# Shaping a minibinder for Sialidase B

The binder covers a loop-rich surface of bacterial Sialidase B, where exposed backbone lies among charged, polar and hydrophobic side chains. All structures and binding changes here come from a computer model's assessment of predicted interfaces, not from measurement.

Target sequence: MNRIVHQLDPGSENPRNSEGSFVTLADKTILFAYSRFTTSGGDFGSADIAAIYSHDAGETWSSDPQIIVRNAGGINVMSVSLVRLQDGRIALFYLVKNSGNDCRPCMRTSTDEGRSWSTPISVIPTPGYFVVNNDRVVQLKSGRLVIPAAFHRQKTVLDTSWKAVDSRSIMLAFLSDDAGATWRESRSWWALPVPSNSGLQEPGCVELTNGHLYGYCRTDTGYQWTTVSRDGGDTWSPPEPTRFISPNSPLSVKRLPPLEPGVNGHLLAVWNDKSPRFGSRVPPSSPSARTPLVSAISEDEGRTWRHHRLLENDPDSGYCYTALHMLPDACLLAYCAGSKATGSILNTLRIRRVDYRWLYGT

Starting 74-residue binder: MKLTKDLRYVLDSADFNEILRGQAEEIVEELLEKNGGKLSDEQIERIFYLAEEFVANPFGDYDDMYRYVERRLR

A model of the two together, with the target as the first chain:
Amino acid sequence: MNRIVHQLDPGSENPRNSEGSFVTLADKTILFAYSRFTTSGGDFGSADIAAIYSHDAGETWSSDPQIIVRNAGGINVMSVSLVRLQDGRIALFYLVKNSGNDCRPCMRTSTDEGRSWSTPISVIPTPGYFVVNNDRVVQLKSGRLVIPAAFHRQKTVLDTSWKAVDSRSIMLAFLSDDAGATWRESRSWWALPVPSNSGLQEPGCVELTNGHLYGYCRTDTGYQWTTVSRDGGDTWSPPEPTRFISPNSPLSVKRLPPLEPGVNGHLLAVWNDKSPRFGSRVPPSSPSARTPLVSAISEDEGRTWRHHRLLENDPDSGYCYTALHMLPDACLLAYCAGSKATGSILNTLRIRRVDYRWLYGT
Amino acid sequence: MKLTKDLRYVLDSADFNEILRGQAEEIVEELLEKNGGKLSDEQIERIFYLAEEFVANPFGDYDDMYRYVERRLR
């Protein structure tokens, strides 16, 4: 089974819904938190963090969003990650965007299953324009929290507006070994080693069964790029292109539940696959770069990918910023799914529920 | 002057990072105001191309990009 289960459409006072993350609560309610824009739908419009809930394993969702963080940034708050911490708290991460030299994530926690949230802690104590994409924060088996991030330089000291930010980002990570109480920058970081107008953007990572981290980055080179950490995100290998043929849009990778007890789950990837794999099912003259949306599975810890499935293929729509959440019997996907009809590829947030058998093609 | 629904869709569909897309959006808005709210589809495509062409300049700011684009749009 593969079904659209919910959609958050734009409106006149809410021109964009995007970039969210899921967490399952102790009572099995599913909380989805996302960026709810209020003045304009561009990345520099005002926004809050809103939440909706499902009480039936993601089949139906609450109709009225609850605002859980009002905009406290000079520009906005956006790009949500939710993490159930090993100590039982829920962590909420989001960017606070103030200016071209101050865009930094913060962390809040809940001890009451999302009913209330602590005051925010800055993950990065110094000014800078850092992007942490939605659904990117991970806690390793060791307990370490890892935040993959993209750092943007300023092109001048005279203009601190977002318009002075260098579009070519640098990949690094922020680490906490005390459950988010203190944070430090990784010891290594990478610029993209080939010509680019994007750099290494919107990085993510997943912990492999051998304890290494498989890192991945969006680029404008026609490919997703990869890097590996062997020390919990503190140092990273020289970046290399992957075989993910892609426009300049983010990849999402998460571990699936195991098919049987005692074996490791496989990896699921979701991205805009611009290879010829789906040929005639994707019009060649699509005006949107962010179609189709495709899933694939790695049975070998990211070395090879199989079971490619077509999730979305409308040529006038764009699909991006996929959050992935594993339930016992299905995967939830939340992604931008706006279109020419809605006035932007970025303004409509779609939730899909997909059985694991469908992902494998069975 | 604010972007129309059609122009918003074009800007958001461009294969750019979010910074460059935002810069191109601002240039479109400023040129719409200067040109009485009218830009052709061809002019919008050229704005994207010219902004991308400018991006590799490590010493140019947004005002330099705007001037670069404006001089070459016609």

Each mutant is made from, and compared with, the best design so far, called the current lead. Substitutions always belong to the binder.

## 1. D12L and Y62D

Binder D12, in helix 1, hydrogen-bonds to target S344, while Y62, in helix 4, rests against target K163. What happens with D12L and Y62D?

Predicted affinity falls, and the binder cannot be placed reliably. Losing either interaction could be responsible.

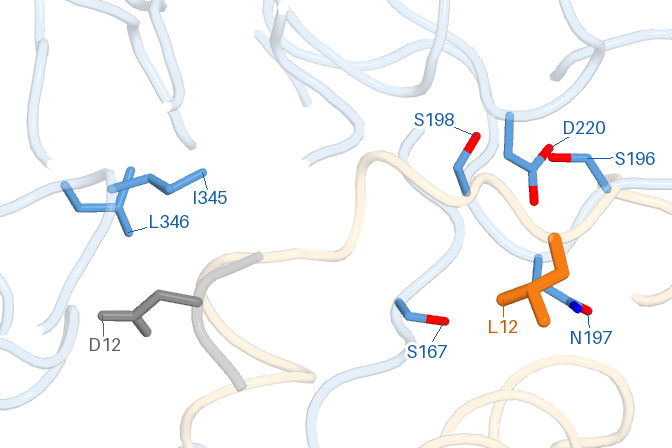
D12L is overlaid on the earlier pose near target I345 and L346, with the old side chain gray, the new orange and target residues blue. Here and below, any dashes link polar atoms that lie close in one sampled model; some don't hold up in repeat predictions, and the text doesn't count them.

## 2. Y9F, D12E and D15N

Binder Y9, in helix 1, and loop residue D15 hydrogen-bond to the target backbone at D316 and N248, respectively; binder D12 bonds to target S344. How do Y9F, D12E and D15N fare?

Predicted affinity rises sharply, making this the current lead. F9 loses tyrosine's hydrogen bonds, E12 keeps its bond and adds one to target I345's backbone, and N15 only grazes the surface. The added bond may help, as may removing a negative charge near target D220, but neither is isolated.

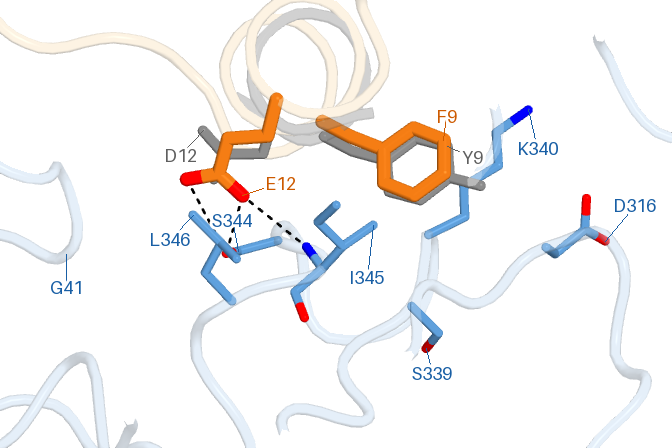
Y9F and D12E appear with target D316, K340, S344 and I345.

## 3. E12W and Q23N

Binder E12 bonds to target S344 and I345, and Q23, in helix 2, to the backbone of target W162 and V165. What do E12W and Q23N do?

The calculation strongly disfavors them, and no dependable pose emerges. Tryptophan may be too bulky, or asparagine too short.

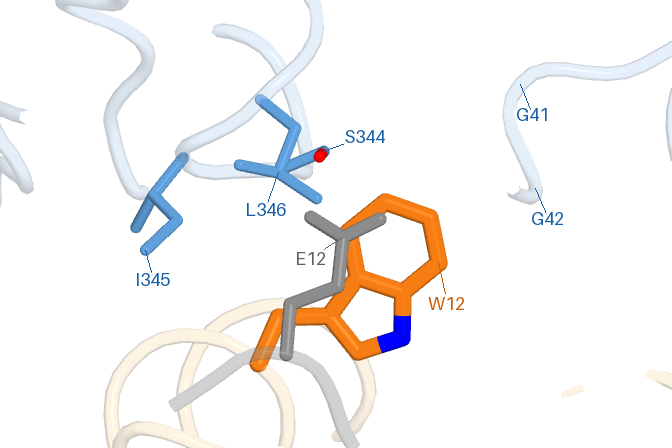
E12W is shown beside target S344, I345 and L346.

## 4. N17K, E26A and V55L

Binder loop residue N17 bonds to target S167 and Q201, E26 in helix 2 touches target W162 and K163, and V55 in helix 3 meets target N197. What follows from N17K, E26A and V55L?

Predicted affinity falls steeply, leaving the placement uncertain. Lysine may fit asparagine's hydrogen-bonding site poorly, though any of the three could contribute.

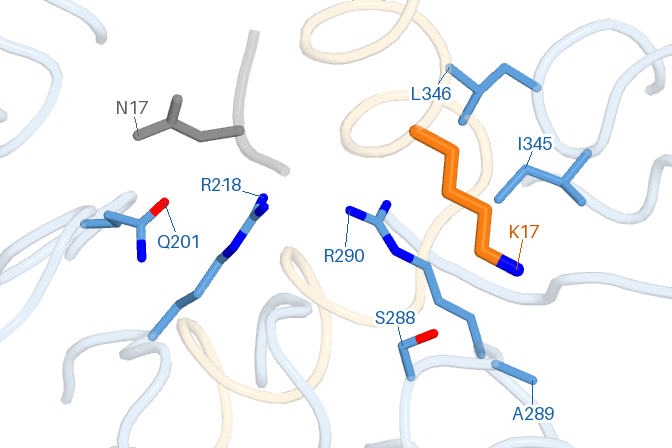
N17K is overlaid on the earlier pose near target Q201, R218 and R290.

## 5. Q23E and V55S

Binder Q23 bonds to target backbone, and V55 leans on target N197. How does the interface take Q23E and V55S?

The pair is computed to be very unfavorable, with no reliable pose. Glutamate's side chain cannot donate hydrogen bonds as glutamine's does, and serine offers less packing surface; either may matter.

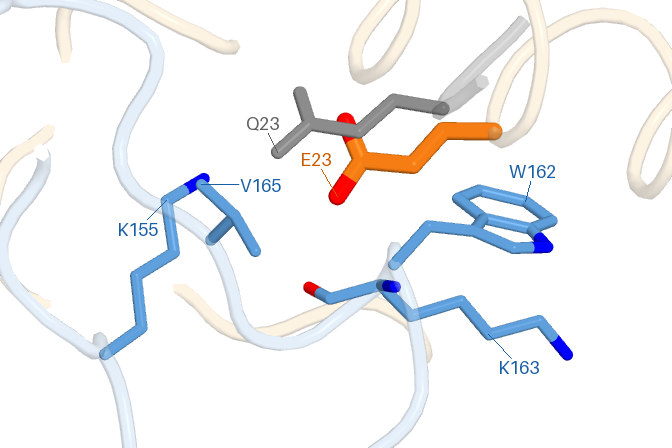
Q23E appears with target W162, K163 and V165.

## 6. F9T and E26G

Binder F9 lies against target S339, K340 and I345, and E26 against target W162 and K163. What comes of F9T and E26G?

Predicted affinity falls. T9 touches only target K340, and G26 makes no lasting contact. Reduced packing is a likely cause, and glycine may also loosen helix 2.

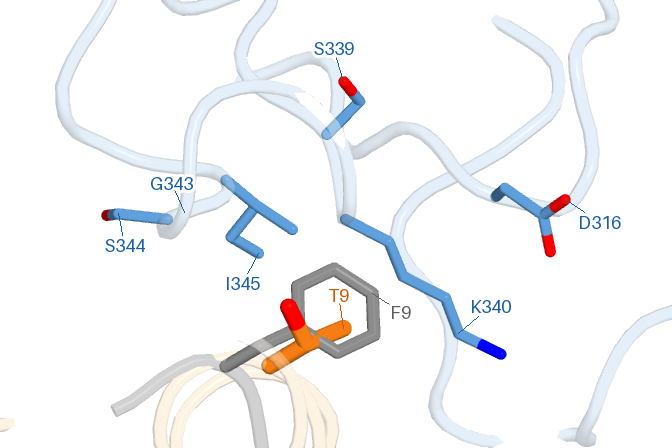
F9T is drawn with target S339, K340 and I345.

## 7. F9H and Y62I

With binder F9 covering target S339, K340 and I345, and Y62 touching target K163, what do F9H and Y62I bring?

The calculation disfavors them. H9 bonds to target D316's backbone but packs against only K340, while I62 loses steady contact. The new bond apparently cannot offset the lost contacts.

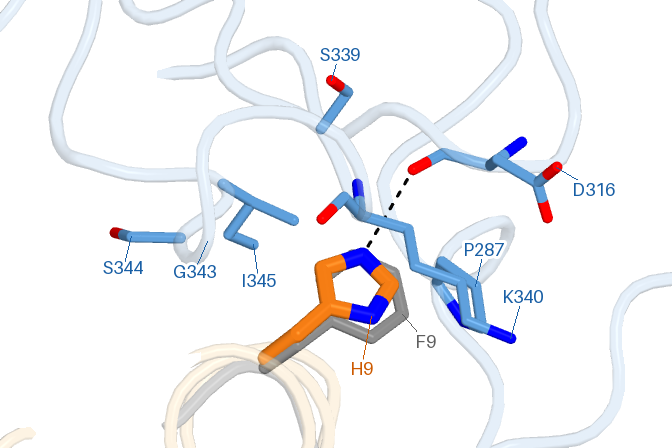
F9H is shown near target D316, K340 and I345.

## 8. E18S and Q23L

In helix 2, binder E18 forms a salt bridge with target K97 and bonds to target Y129, while Q23 bonds to target backbone. What about E18S and Q23L?

Predicted affinity falls sharply, and the pose is unresolved. Serine lacks the charge and leucine the polar amide, so both anchors are probably weakened.

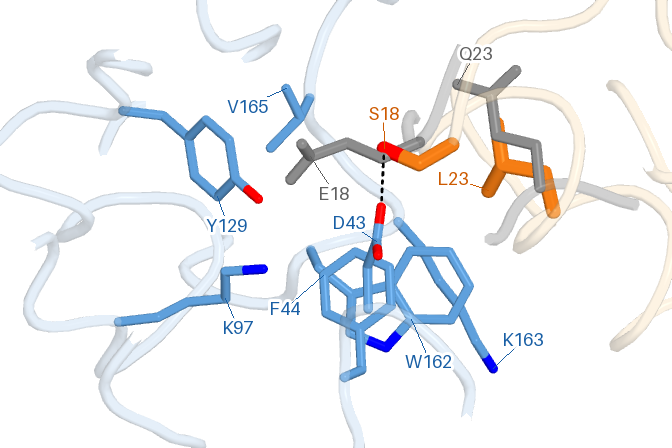
E18S and Q23L appear with target K97, Y129, W162 and V165.

## 9. R21P and D61E

Binder R21, in helix 2, pairs with target D43, and loop residue D61 with target K155. How do R21P and D61E compare?

They are computed to be highly unfavorable, with no trustworthy placement. Proline removes a charge and can distort a helix, making it the likelier, though unproven, cause.

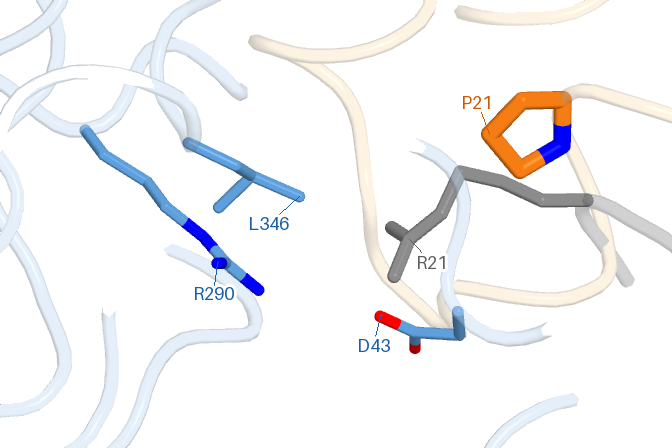
R21P is drawn with target D43, R290 and L346.

## 10. F16V and V55I

Binder loop residue F16 bonds through its backbone to target R218, as V55 does to target N197. What is the effect of F16V and V55I?

Predicted affinity falls steeply. Both bonds survive, but packing on target N197 disappears, binder P58 loses contacts, and D61 loses its salt bridge. The larger isoleucine may displace the following loop.

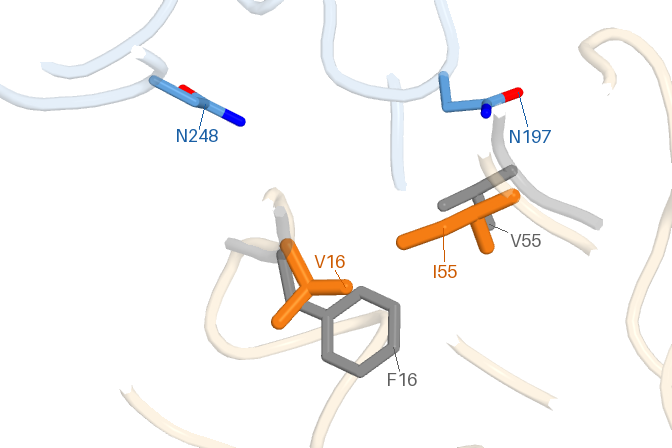
F16V and V55I are shown with target N197 and N248.

## 11. K5I and E52K

Binder K5, in helix 1, rests on target G343, and E52, in helix 3, just brushes target S288. Where do K5I and E52K lead?

The mutant is strongly disfavored by the calculation. I5 meets target K340 and K52 meets target N197, but binder N17 loses its bond to target Q201, and I19 its contact with target W162. The binder may sit less well overall.

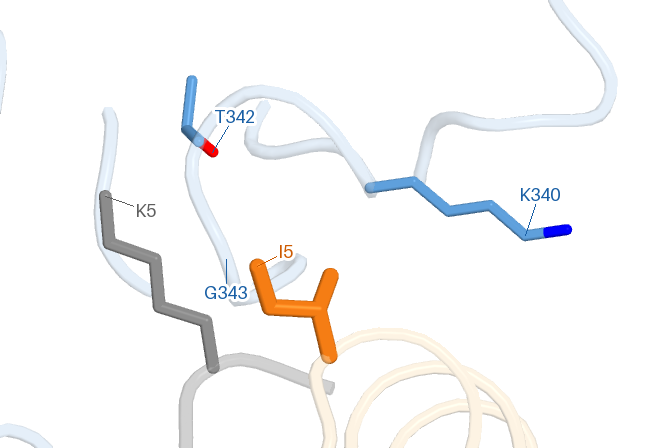
K5I appears beside target K340, T342 and G343.

## 12. F9Y and L20Q

Binder F9 touches target S339, K340 and I345, while L20, in helix 2, touches target S167 and N197. What happens with F9Y and L20Q?

Predicted affinity rises, and this becomes the current lead. Y9 regains bonds to the target backbone at D316 and G343, and Q20 adds one at N197. Both plausibly help by satisfying exposed backbone while still packing.

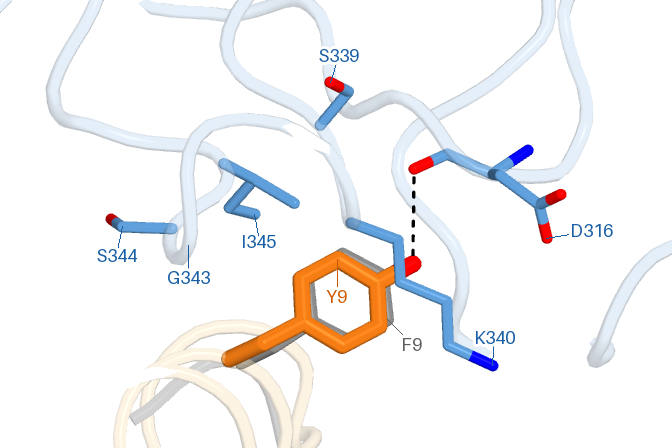
F9Y is drawn with target D316, K340 and G343.

## 13. E30D and F54Y

Binder E30, in helix 2, packs and forms a salt bridge with target K163; F54, in helix 3, skims target N197. How do E30D and F54Y fare?

They are computed to be unfavorable. D30 keeps the bridge without the packing, and Y54 remains peripheral. The contacts offer no clear explanation.

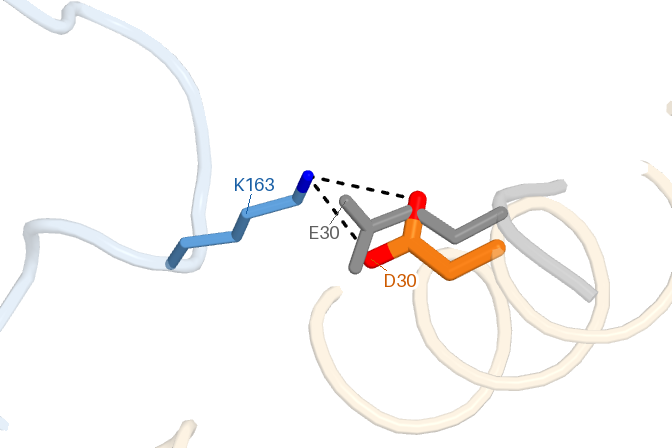
E30D is shown with target K163.

## 14. E12D and Y49E

In the current lead, binder E12 touches only target L346, and Y49, in helix 3, has no stable target partner. What do E12D and Y49E do?

The calculation favors them, and both carry forward. D12 hydrogen-bonds to target S344 and packs against it and L346, suggesting that the shorter acid fits better here. E49 stays out of contact, though it could act indirectly.

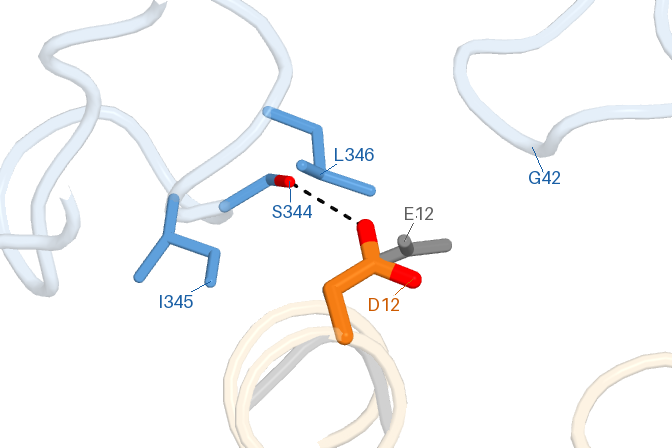
E12D appears with target S344, I345 and L346.

## 15. F16T and E30D

Binder F16's backbone bonds to target R218, and E30 pairs with target K163. What results from F16T and E30D?

Predicted affinity is essentially unchanged, so the current lead stays. Both interactions persist. This tolerance hints that V55I and F54Y drove the losses in mutants 10 and 13, although the comparisons are indirect.

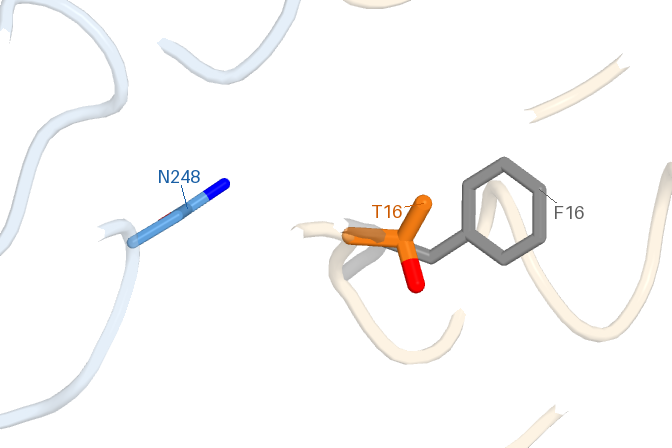
F16T is drawn near target N248.

## 16. D12K and F59Y

Binder D12 bonds to target S344, while loop residue F59 scarcely reaches target N197. What follows from D12K and F59Y?

Predicted affinity falls sharply. Y59 gains a backbone bond to target N197, but K12 has no steady contact, and binder K5 loses its hold on target A341 and G343. The charge reversal may loosen helix 1's grip.

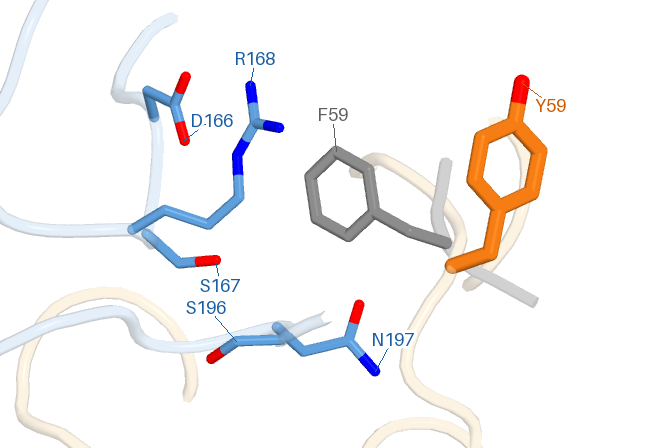
F59Y is shown with target S167, S196 and N197.

## What this target wants

The best design overall is mutant 14: MKLTKDLRYVLDSANFNEIQRGQAEEIVEELLEKNGGKLSDEQIERIFELAEEFVANPFGDYDDMYRYVERRLR

It differs from the start by D15N, L20Q and Y49E, with a confidently modelled interface and much higher predicted affinity. None of these substitutions is tested alone.

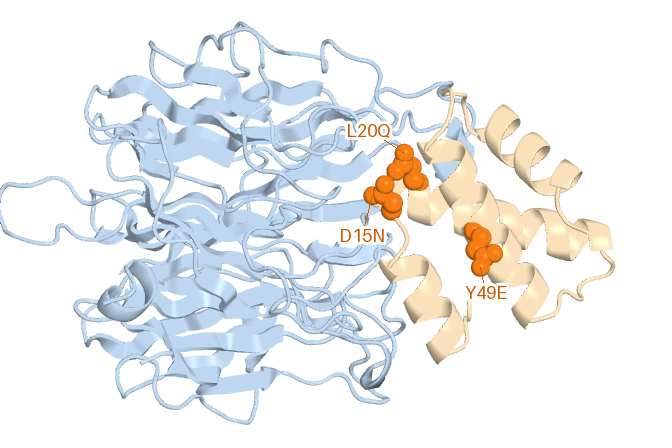
The final complex shows the target in pale blue and the binder in pale orange, with side chains that differ from the start as orange spheres.

The predictions favor side chains that hydrogen-bond to the target's loops while packing against them. In binder helix 1, that means K5, an aromatic ring at 9, probably best as tyrosine, and an acid at 12, all facing the target loop around S344. The following binder loop appears to suit asparagine at 15 and 17, while position 16 works through its backbone.

In helix 2, the favored design sets hydrophobic I19 against target Y129, H152 and W162, and uses glutamines at 20 and 23 to reach target backbone. Binder E18, R21 and E30 complement the charges of target K97, D43 and K163, respectively. Farther along, it keeps valine at 55 beside target N197, acids at 61 and 63 for target K155, and tyrosine at 62 against target K163.

Because substitutions come in groups, blame is tentative, but the predictions argue against hydrophobic or positive residues at binder position 12, smaller residues at 9 and 26, proline in helix 2, and the replacements tried for Q23 and V55.